# Swapping residues in a minibinder against an N-acetyltransferase

The target is an N-acetyltransferase from Adlercreutzia, or possibly one domain of it. Its site spans helix, strand and loop, mixing hydrophobic and polar side chains.

Target sequence: MTVTLEKLGGDTRNSFIEKLKESFDAFVEENPGTPEGPVISRGEIEASLNRPGTEAYWALRDGQRVGGIVLIIDAERARGDIELLFVVNGLKGKSVGADIVAAAEGRYPSVKTWELYTPYVETRNIHFYVNKCGYKIVEFFNPKHPLVMLESEGGDGSSSGELFFRFEKKMDENEVTS

Starting 64-residue binder: QFSKRYSEEQWDKLNDFVDRIFKDGGMDLETLFSEAAPYLTEEELEKVKDYDIPALFELLMEKL

Predicted starting complex, target first:
Amino acid sequence: MTVTLEKLGGDTRNSFIEKLKESFDAFVEENPGTPEGPVISRGEIEASLNRPGTEAYWALRDGQRVGGIVLIIDAERARGDIELLFVVNGLKGKSVGADIVAAAEGRYPSVKTWELYTPYVETRNIHFYVNKCGYKIVEFFNPKHPLVMLESEGGDGSSSGELFFRFEKKMDENEVTS
Amino acid sequence: QFSKRYSEEQWDKLNDFVDRIFKDGGMDLETLFSEAAPYLTEEELEKVKDYDIPALFELLMEKL
């Protein structure tokens, strides 16, 4: 059976944050040559979870939590943003991450364009989203094209000035949005 | 900061390069490498063939 999504409840919020941190920390340990590999703090995770419009989910397979995903859905514009994605340690390389992304995309069939941001140095994420999930790189943020975060949205931990790619996936061209 | 390793001119040239590719609805890797090939040797292209876009862009920063 494929992955299903369970909405994050208050009673498991701390566990969700800890599992997400563990996944990111394990990536850094497995890739020590990454000069500016992503480090995500608890405060950054909490900021993401607290953003208005955020929808956070545990990902389940056979009743087991195999990862999680944090989304921002803009139904008016038919757009979805993947804010955070993690796979529980020990399950990496088993297509779990791609199944989680597919489950999120399937949960919101009215979304016509999915997008996400990832740090420029995250080569494995580039391969993952492009080759496994069908995304394309559509924007590169750098000192001459900076990512600007609105302070009114609690852009705490915003990495303006860092190098980021924006990815997009357009869902089925034959179902053009009106 | 990591982004300070390159001059503003180098960033402008890289941005011009990627903007041409982005106009076609986003960057796929085949198009990116085809557009980069005139600036790089076959050896350099081989070093980055496994979708190492950061390494490719670092080469382009010196070559564009």

All structures and binding outcomes here are computed, not measured. Each mutant is made from the best design so far, called the reference, and compared with it. Target residues are labelled as such; all others belong to the binder.

## D to E at position 12, Y to E at position 51, I to G at position 53

D12 in helix 1 forms a salt bridge with target K144, loop residue Y51 contacts target H127, and I53 in helix 4 rests on target I126 and F165. How would this mutant's affinity compare?

Result: Predicted affinity is lower, so the starting design stays. No reliable pose emerges. Losing the hydrophobic I53 may contribute, but the swaps cannot be separated.

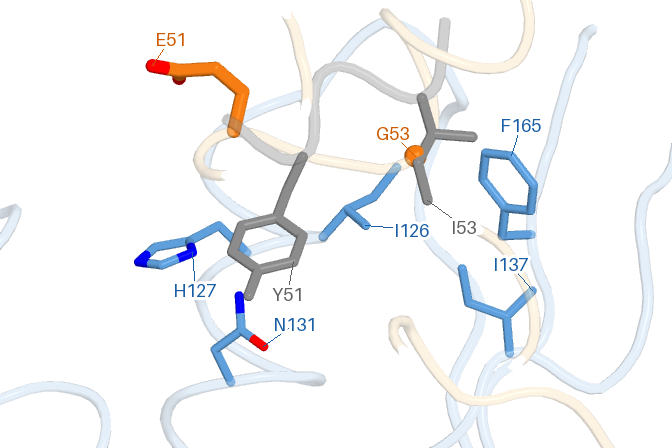
I to G at position 53 and Y to E at position 51 near target I126, H127 and F165, with old side chains gray, new ones orange and target residues blue. Here and below, any dashes link polar atoms that lie close in one sampled model; some don't hold up in repeat predictions, and the text doesn't count them.

## W to V at position 11, G to F at position 26

W11 in helix 1 lies against target F140, N142, P143, K144 and L163; loop residue G26 grazes target K136, I137 and V138. Claim: this mutant binds better. Agree or disagree?

Result: Disagree; predicted binding is far worse, and the mutant is dropped. Its placement is uncertain. Valine probably cannot cover tryptophan's broad footprint, though phenylalanine may also disturb the loop.

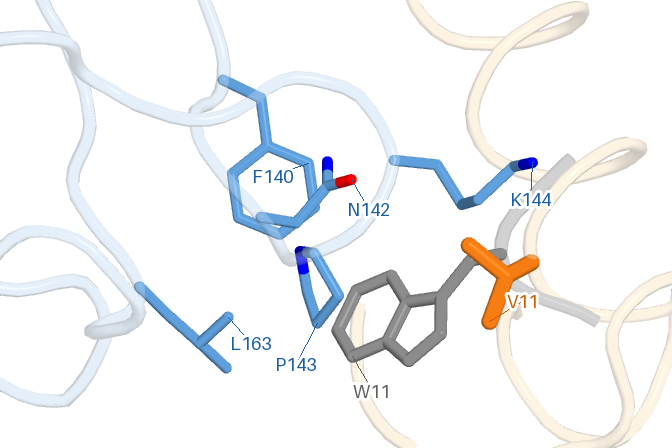
W to V at position 11, overlaid on the earlier pose, with target F140, P143 and L163.

## G to S at position 26

G26 only skims the target strand at K136 to V138. A colleague expects serine to weaken binding. Does it?

Result: No, predicted binding is comparable, and glycine stays. Serine meets target K136 while F22 loses target F140, changes that may offset each other.

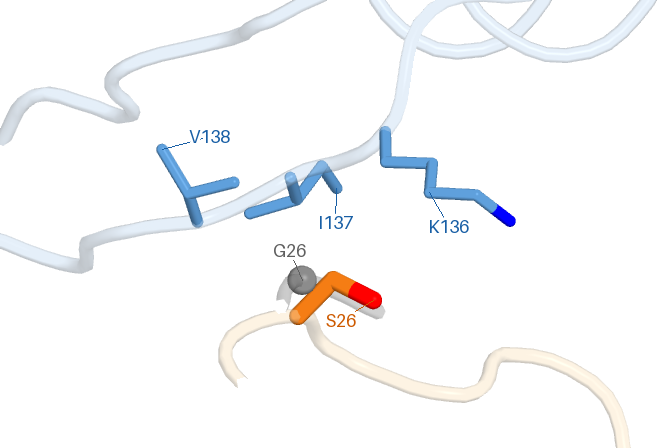
G to S at position 26 beside target K136, I137 and V138.

## D to E at position 12, F to M at position 22

In helix 1, D12 pairs with target K144, and F22 lies along target I137 to F140. Where does this mutant stand?

Result: Ahead in predicted binding; it becomes the reference. E12 touches target K144 without the salt bridge, and M22 keeps target I137 to E139. D28 gains a salt bridge with target K136, and L29 reaches target H127. Flexible methionine may let these neighbours settle, though neither swap is tested alone.

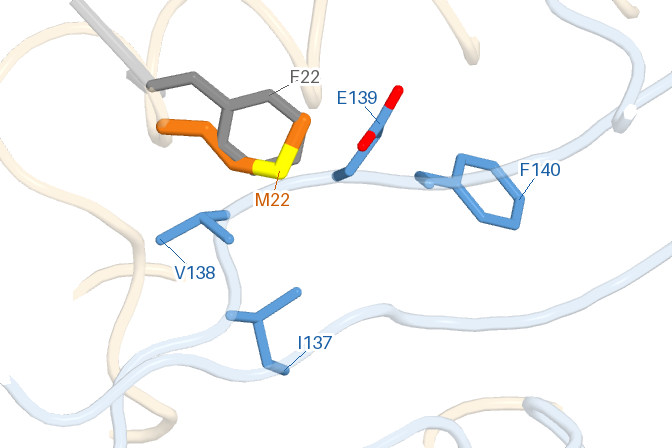
F to M at position 22 along target I137 to F140.

## D to S at position 52

Loop residue D52 only brushes target T123. Imagine serine there: how would affinity compare?

Result: Predicted affinity is roughly unchanged, and the reference stays. Serine is equally peripheral, suggesting that this charge matters little.

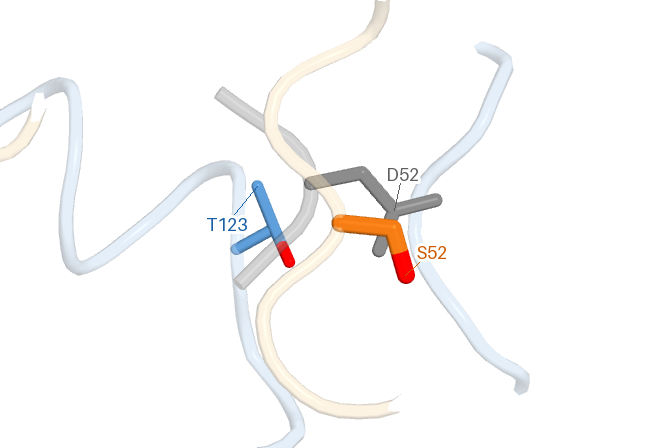
D to S at position 52 near target T123.

## D to T at position 28

Loop residue D28 forms a salt bridge with target K136. Claim: threonine makes a better binder. Agree or disagree?

Result: Agree, it is predicted to bind better and is carried forward. T28 trades the salt bridge for contact with target V130. Its methyl group may suit that hydrophobic side chain, and exposed ion pairs often contribute little.

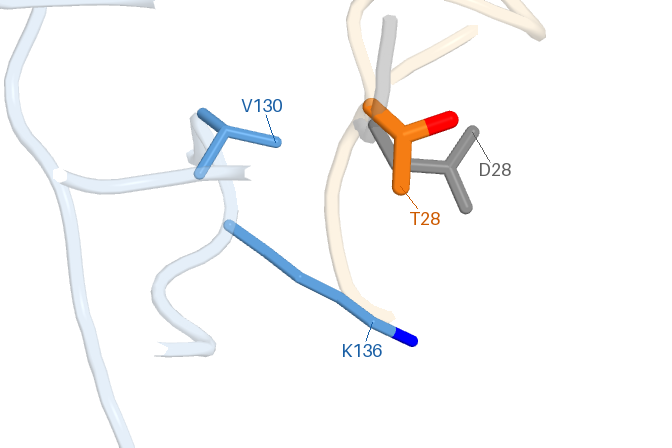
D to T at position 28 with target V130 and K136.

## D to S at position 52, alongside T28

In the updated reference, D52 still scarcely reaches target T123. Is a colleague justified in expecting weaker binding with serine?

Result: No, computed binding is comparable, so the reference holds. Serine again makes only glancing contact.

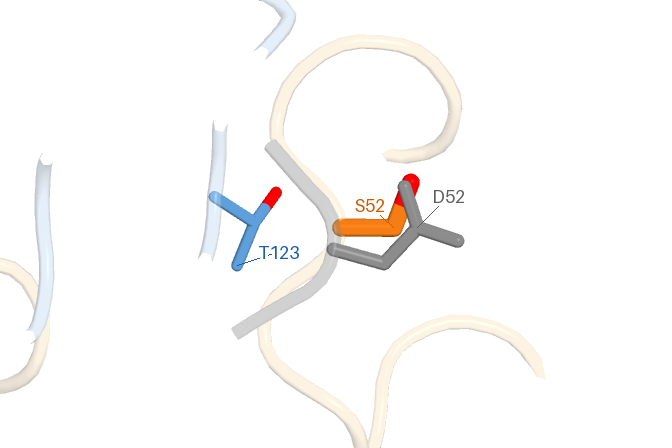
D to S at position 52 beside target T123.

## E to P at position 8, L to Y at position 29, F to H at position 57

E8 in helix 1 pairs with target K144. L29 in helix 2 touches target I126 and H127, and F57 in helix 4 sits among target Y120, F140 and F165. Where does this mutant stand?

Result: Far behind in predicted binding, and it is discarded. No dependable pose is found. Any swap could be responsible: proline disrupts helices, tyrosine adds bulk, and histidine brings polarity into an aromatic cluster.

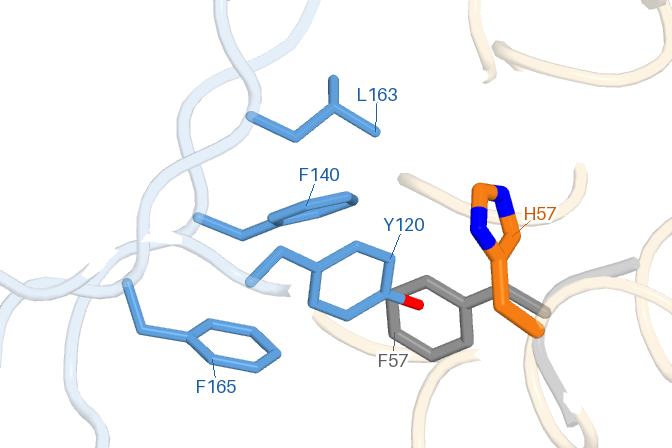
F to H at position 57 among target Y120, F140 and F165.

## N to I at position 15, G to Y at position 26, I to F at position 53

N15 in helix 1 hydrogen-bonds to target N142, G26 skims the target strand, and I53 contacts target I126 and F165. How would affinity compare after these swaps?

Result: Predicted affinity is far lower, and the reference stays. I15 loses the hydrogen bond, Y26 hardly engages, and F53 adds target Y120. Meanwhile L14, T28 and L29 lose target F140, V130 and I126 respectively, so added bulk may be shifting the binder.

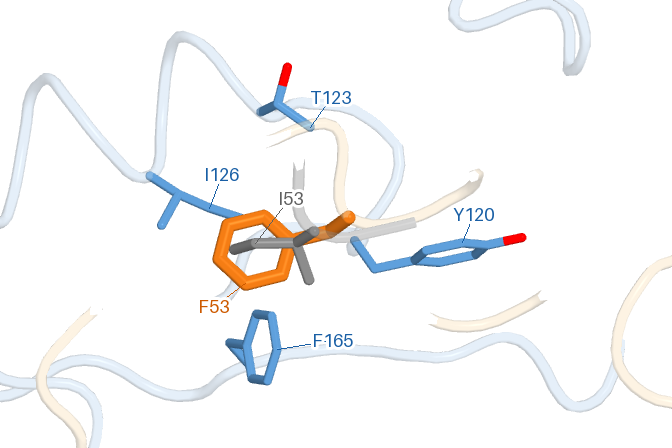
I to F at position 53 with target Y120, I126 and F165.

## N to Q at position 15

Besides its hydrogen bond, N15 fits against target N142 and K144. Claim: glutamine binds better. Agree or disagree?

Result: Disagree; modelled binding is worse, so asparagine stays. Q15 keeps the hydrogen bond but loses the close packing, although S3 gains target P143. The longer side chain probably fits less snugly.

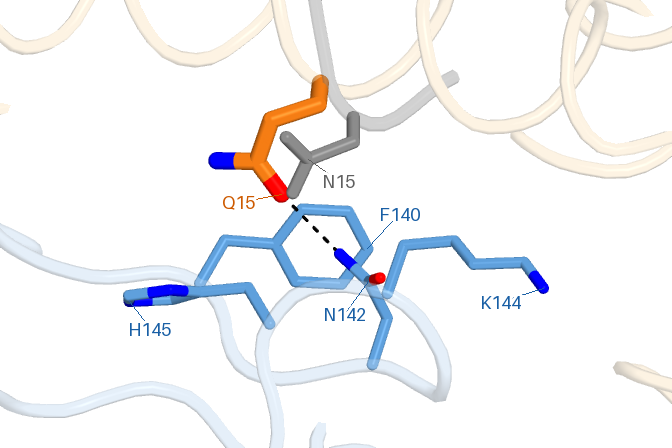
N to Q at position 15 near target N142 and K144.

## F to V at position 2, Y to G at position 51

Both lie in loops: F2 touches target L163, while Y51 now only grazes target T123 and H127. A colleague expects poorer binding. Is that so?

Result: No, predicted binding is stronger, and both swaps enter the reference. V2 keeps target L163, the G51 backbone hydrogen-bonds to target H127, and L29 replaces T28 against target V130. Glycine may let its loop approach more closely, but its share is not isolated.

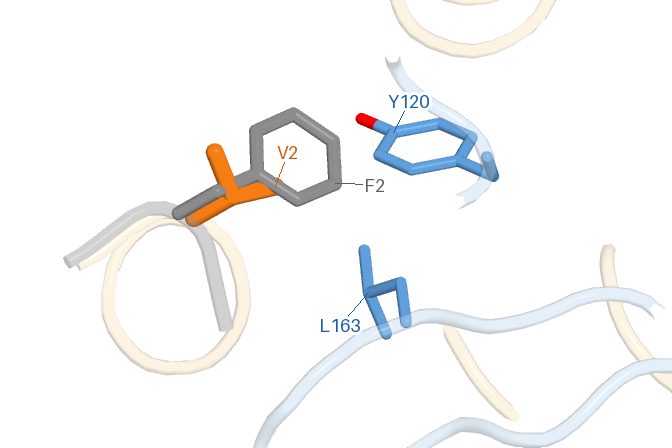
F to V at position 2 with target Y120 and L163.

## W to Y at position 11, D to E at position 50

W11 covers target N142, P143, K144 and L163; loop residue D50 brushes target H127. Where does this mutant stand?

Result: Far behind in predicted binding; neither swap is kept. Y11 and V2 lose target L163, N15 packs less closely, and E50 merely skims target N131. The smaller ring is a plausible cause, though E50 may contribute.

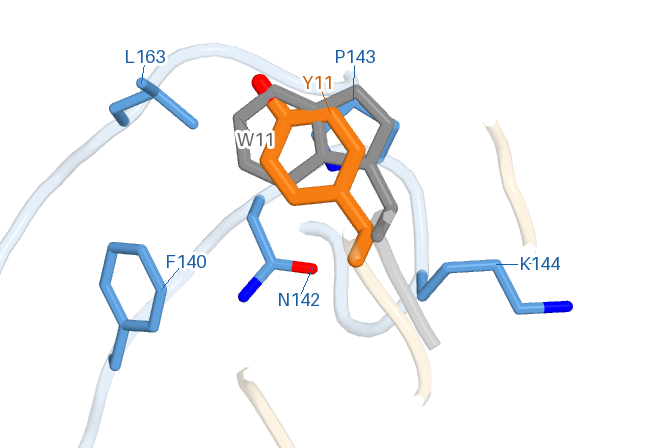
W to Y at position 11 with target N142, P143, K144 and L163.

## V to L at position 18, E to Q at position 35, D to S at position 52

V18 in helix 1 touches target F140, E35 in helix 2 has no lasting target contact, and D52 grazes target T123. How would this mutant's affinity compare?

Result: Predicted affinity is higher, making this the reference. The swapped positions gain no partners, but E8 meets target K144, E12 forms a salt bridge with it, and I53 gains a backbone hydrogen bond to target T123. N15 and T28 lose some packing. Leucine may fit target F140 better, though its effect is not isolated.

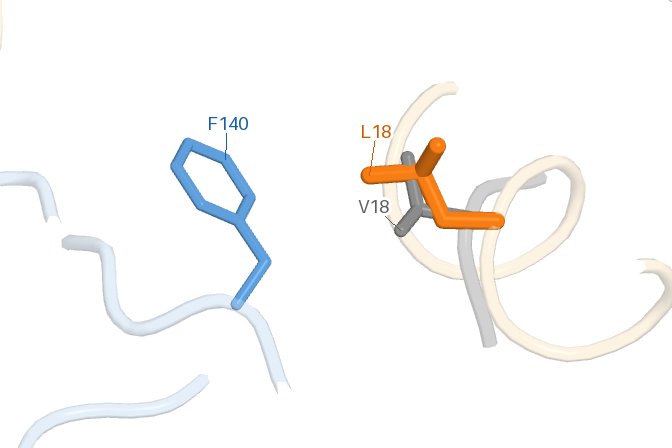
V to L at position 18 against target F140.

## L to I at position 29

L29 leans on I126, H127 and V130 of the target helix. Claim: isoleucine binds better. Agree or disagree?

Result: Disagree; predicted binding is about equal, and leucine stays. Isoleucine reaches the same residues, suggesting that either hydrophobic shape serves.

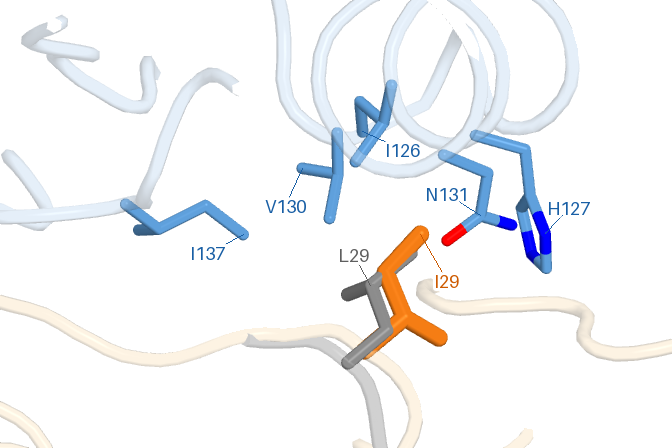
L to I at position 29 against target I126, H127 and V130.

## E to T at position 12

E12 lies against target K144 in a salt bridge. Does threonine weaken binding, as a colleague suspects?

Result: No, modelled binding is comparable, and E12 remains. T12 hardly reaches the lysine, so this ion pair appears dispensable.

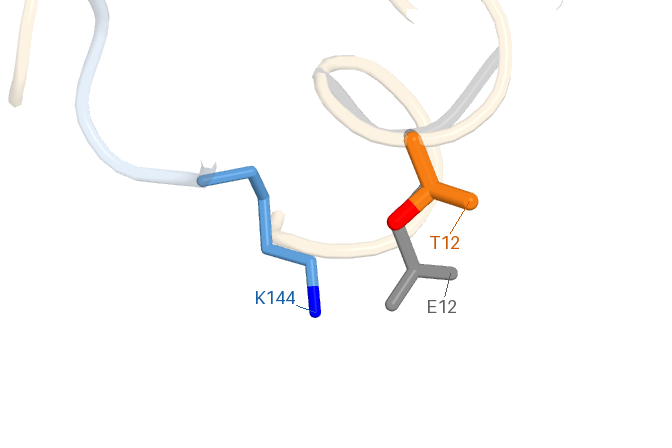
E to T at position 12 near target K144.

## M to Q at position 27

Loop residue M27 rests on target I137, and their backbones share a hydrogen bond. Where does the glutamine mutant stand?

Result: Far behind in predicted binding, so methionine stays. The backbone bond survives, but the packing disappears, and M22 loses target E139. A polar amide probably cannot replace methionine against this hydrophobic surface.

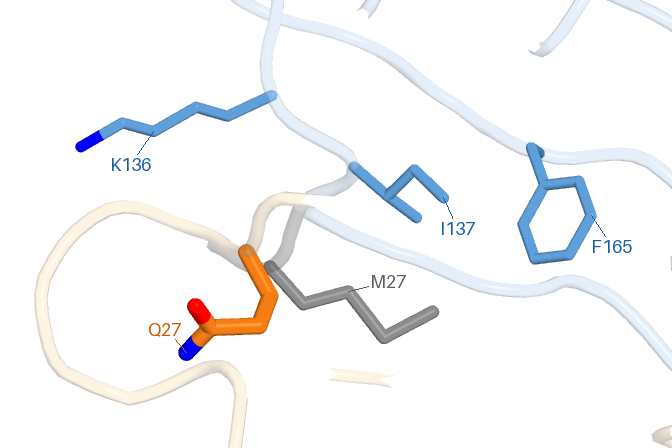
M to Q at position 27 with target K136, I137 and F165.

## M to L at position 22, I to R at position 53

M22 follows target I137 to E139; I53 contacts target I126 and F165 and makes a backbone hydrogen bond to target T123. How would affinity compare after both swaps?

Result: Predicted affinity is far lower, and the reference holds. The pose is unresolved. Burying arginine's charge is a likely cost, although branched leucine may also fit poorly.

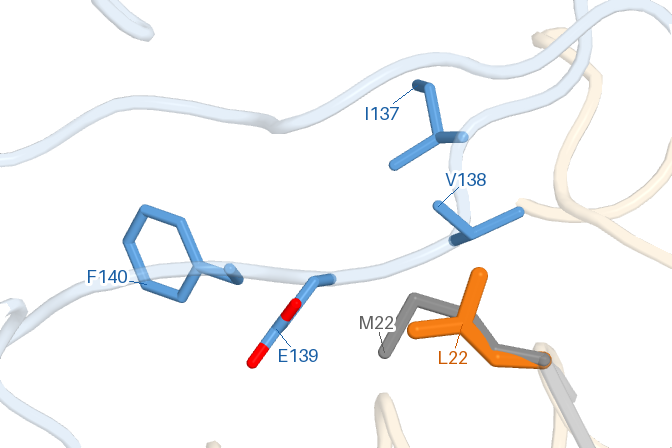
M to L at position 22, overlaid on the earlier pose, with target I137 to F140.

## N to D at position 15

N15 hydrogen-bonds to target N142. Claim: aspartate binds better. Agree or disagree?

Result: Disagree; computed binding is about equal, and N15 stays. D15 keeps the hydrogen bond, while W11's contact and E12's salt bridge with target K144 lapse. Given glutamine's result, length seems more important here than charge.

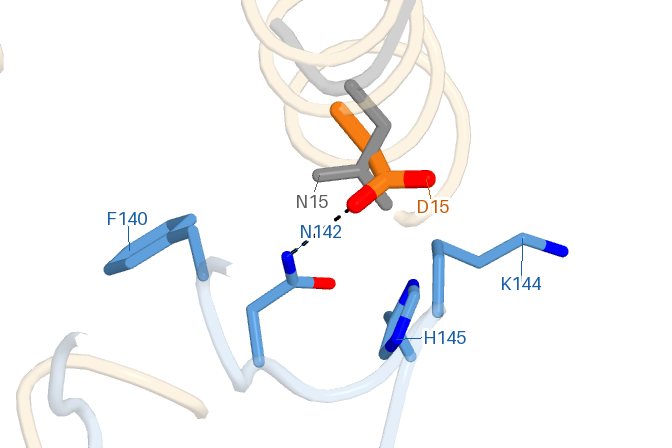
N to D at position 15 near target N142 and K144.

## What this target wants from a binder

The best design is the reference formed by the swaps at positions 18, 35 and 52. It carries V2, E12, L18, M22, T28, Q35, G51 and S52. Its interface is confidently modelled, and it is predicted to bind far better than the start.

Final sequence: QVSKRYSEEQWEKLNDFLDRIMKDGGMTLETLFSQAAPYLTEEELEKVKDGSIPALFELLMEKL

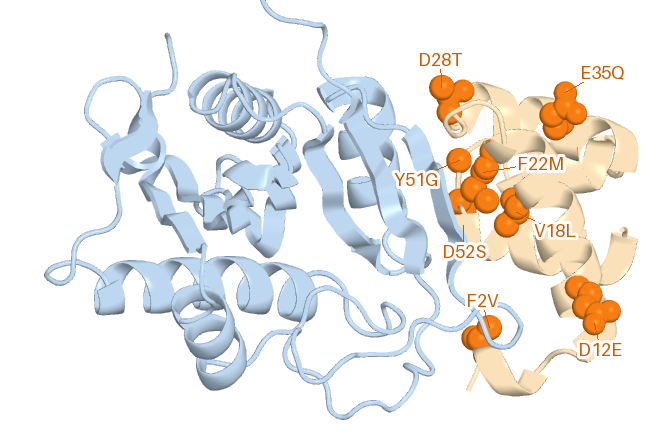
The final complex, with the target pale blue, the binder pale orange and side chains that differ from the start as orange spheres.

The predictions favor a largely hydrophobic interface. M27 against target I137 has the clearest support from a single swap. Combined swaps suggest keeping the broad W11 ring across the target loops, aliphatic I53 against target I126 and F165, and F57 among the target's aromatics. Leucine or isoleucine suits position 29, and a short hydrogen-bonding side chain suits position 15.

Threonine is favored over aspartate at position 28, while L18, M22 and G51 appear in improved designs only alongside other swaps. Negative charge seems optional at positions 12 and 52. The predictions argue against glutamine at positions 15 and 27 and, less certainly, against shrinking W11, making position 57 polar, or placing glycine, phenylalanine or arginine at position 53.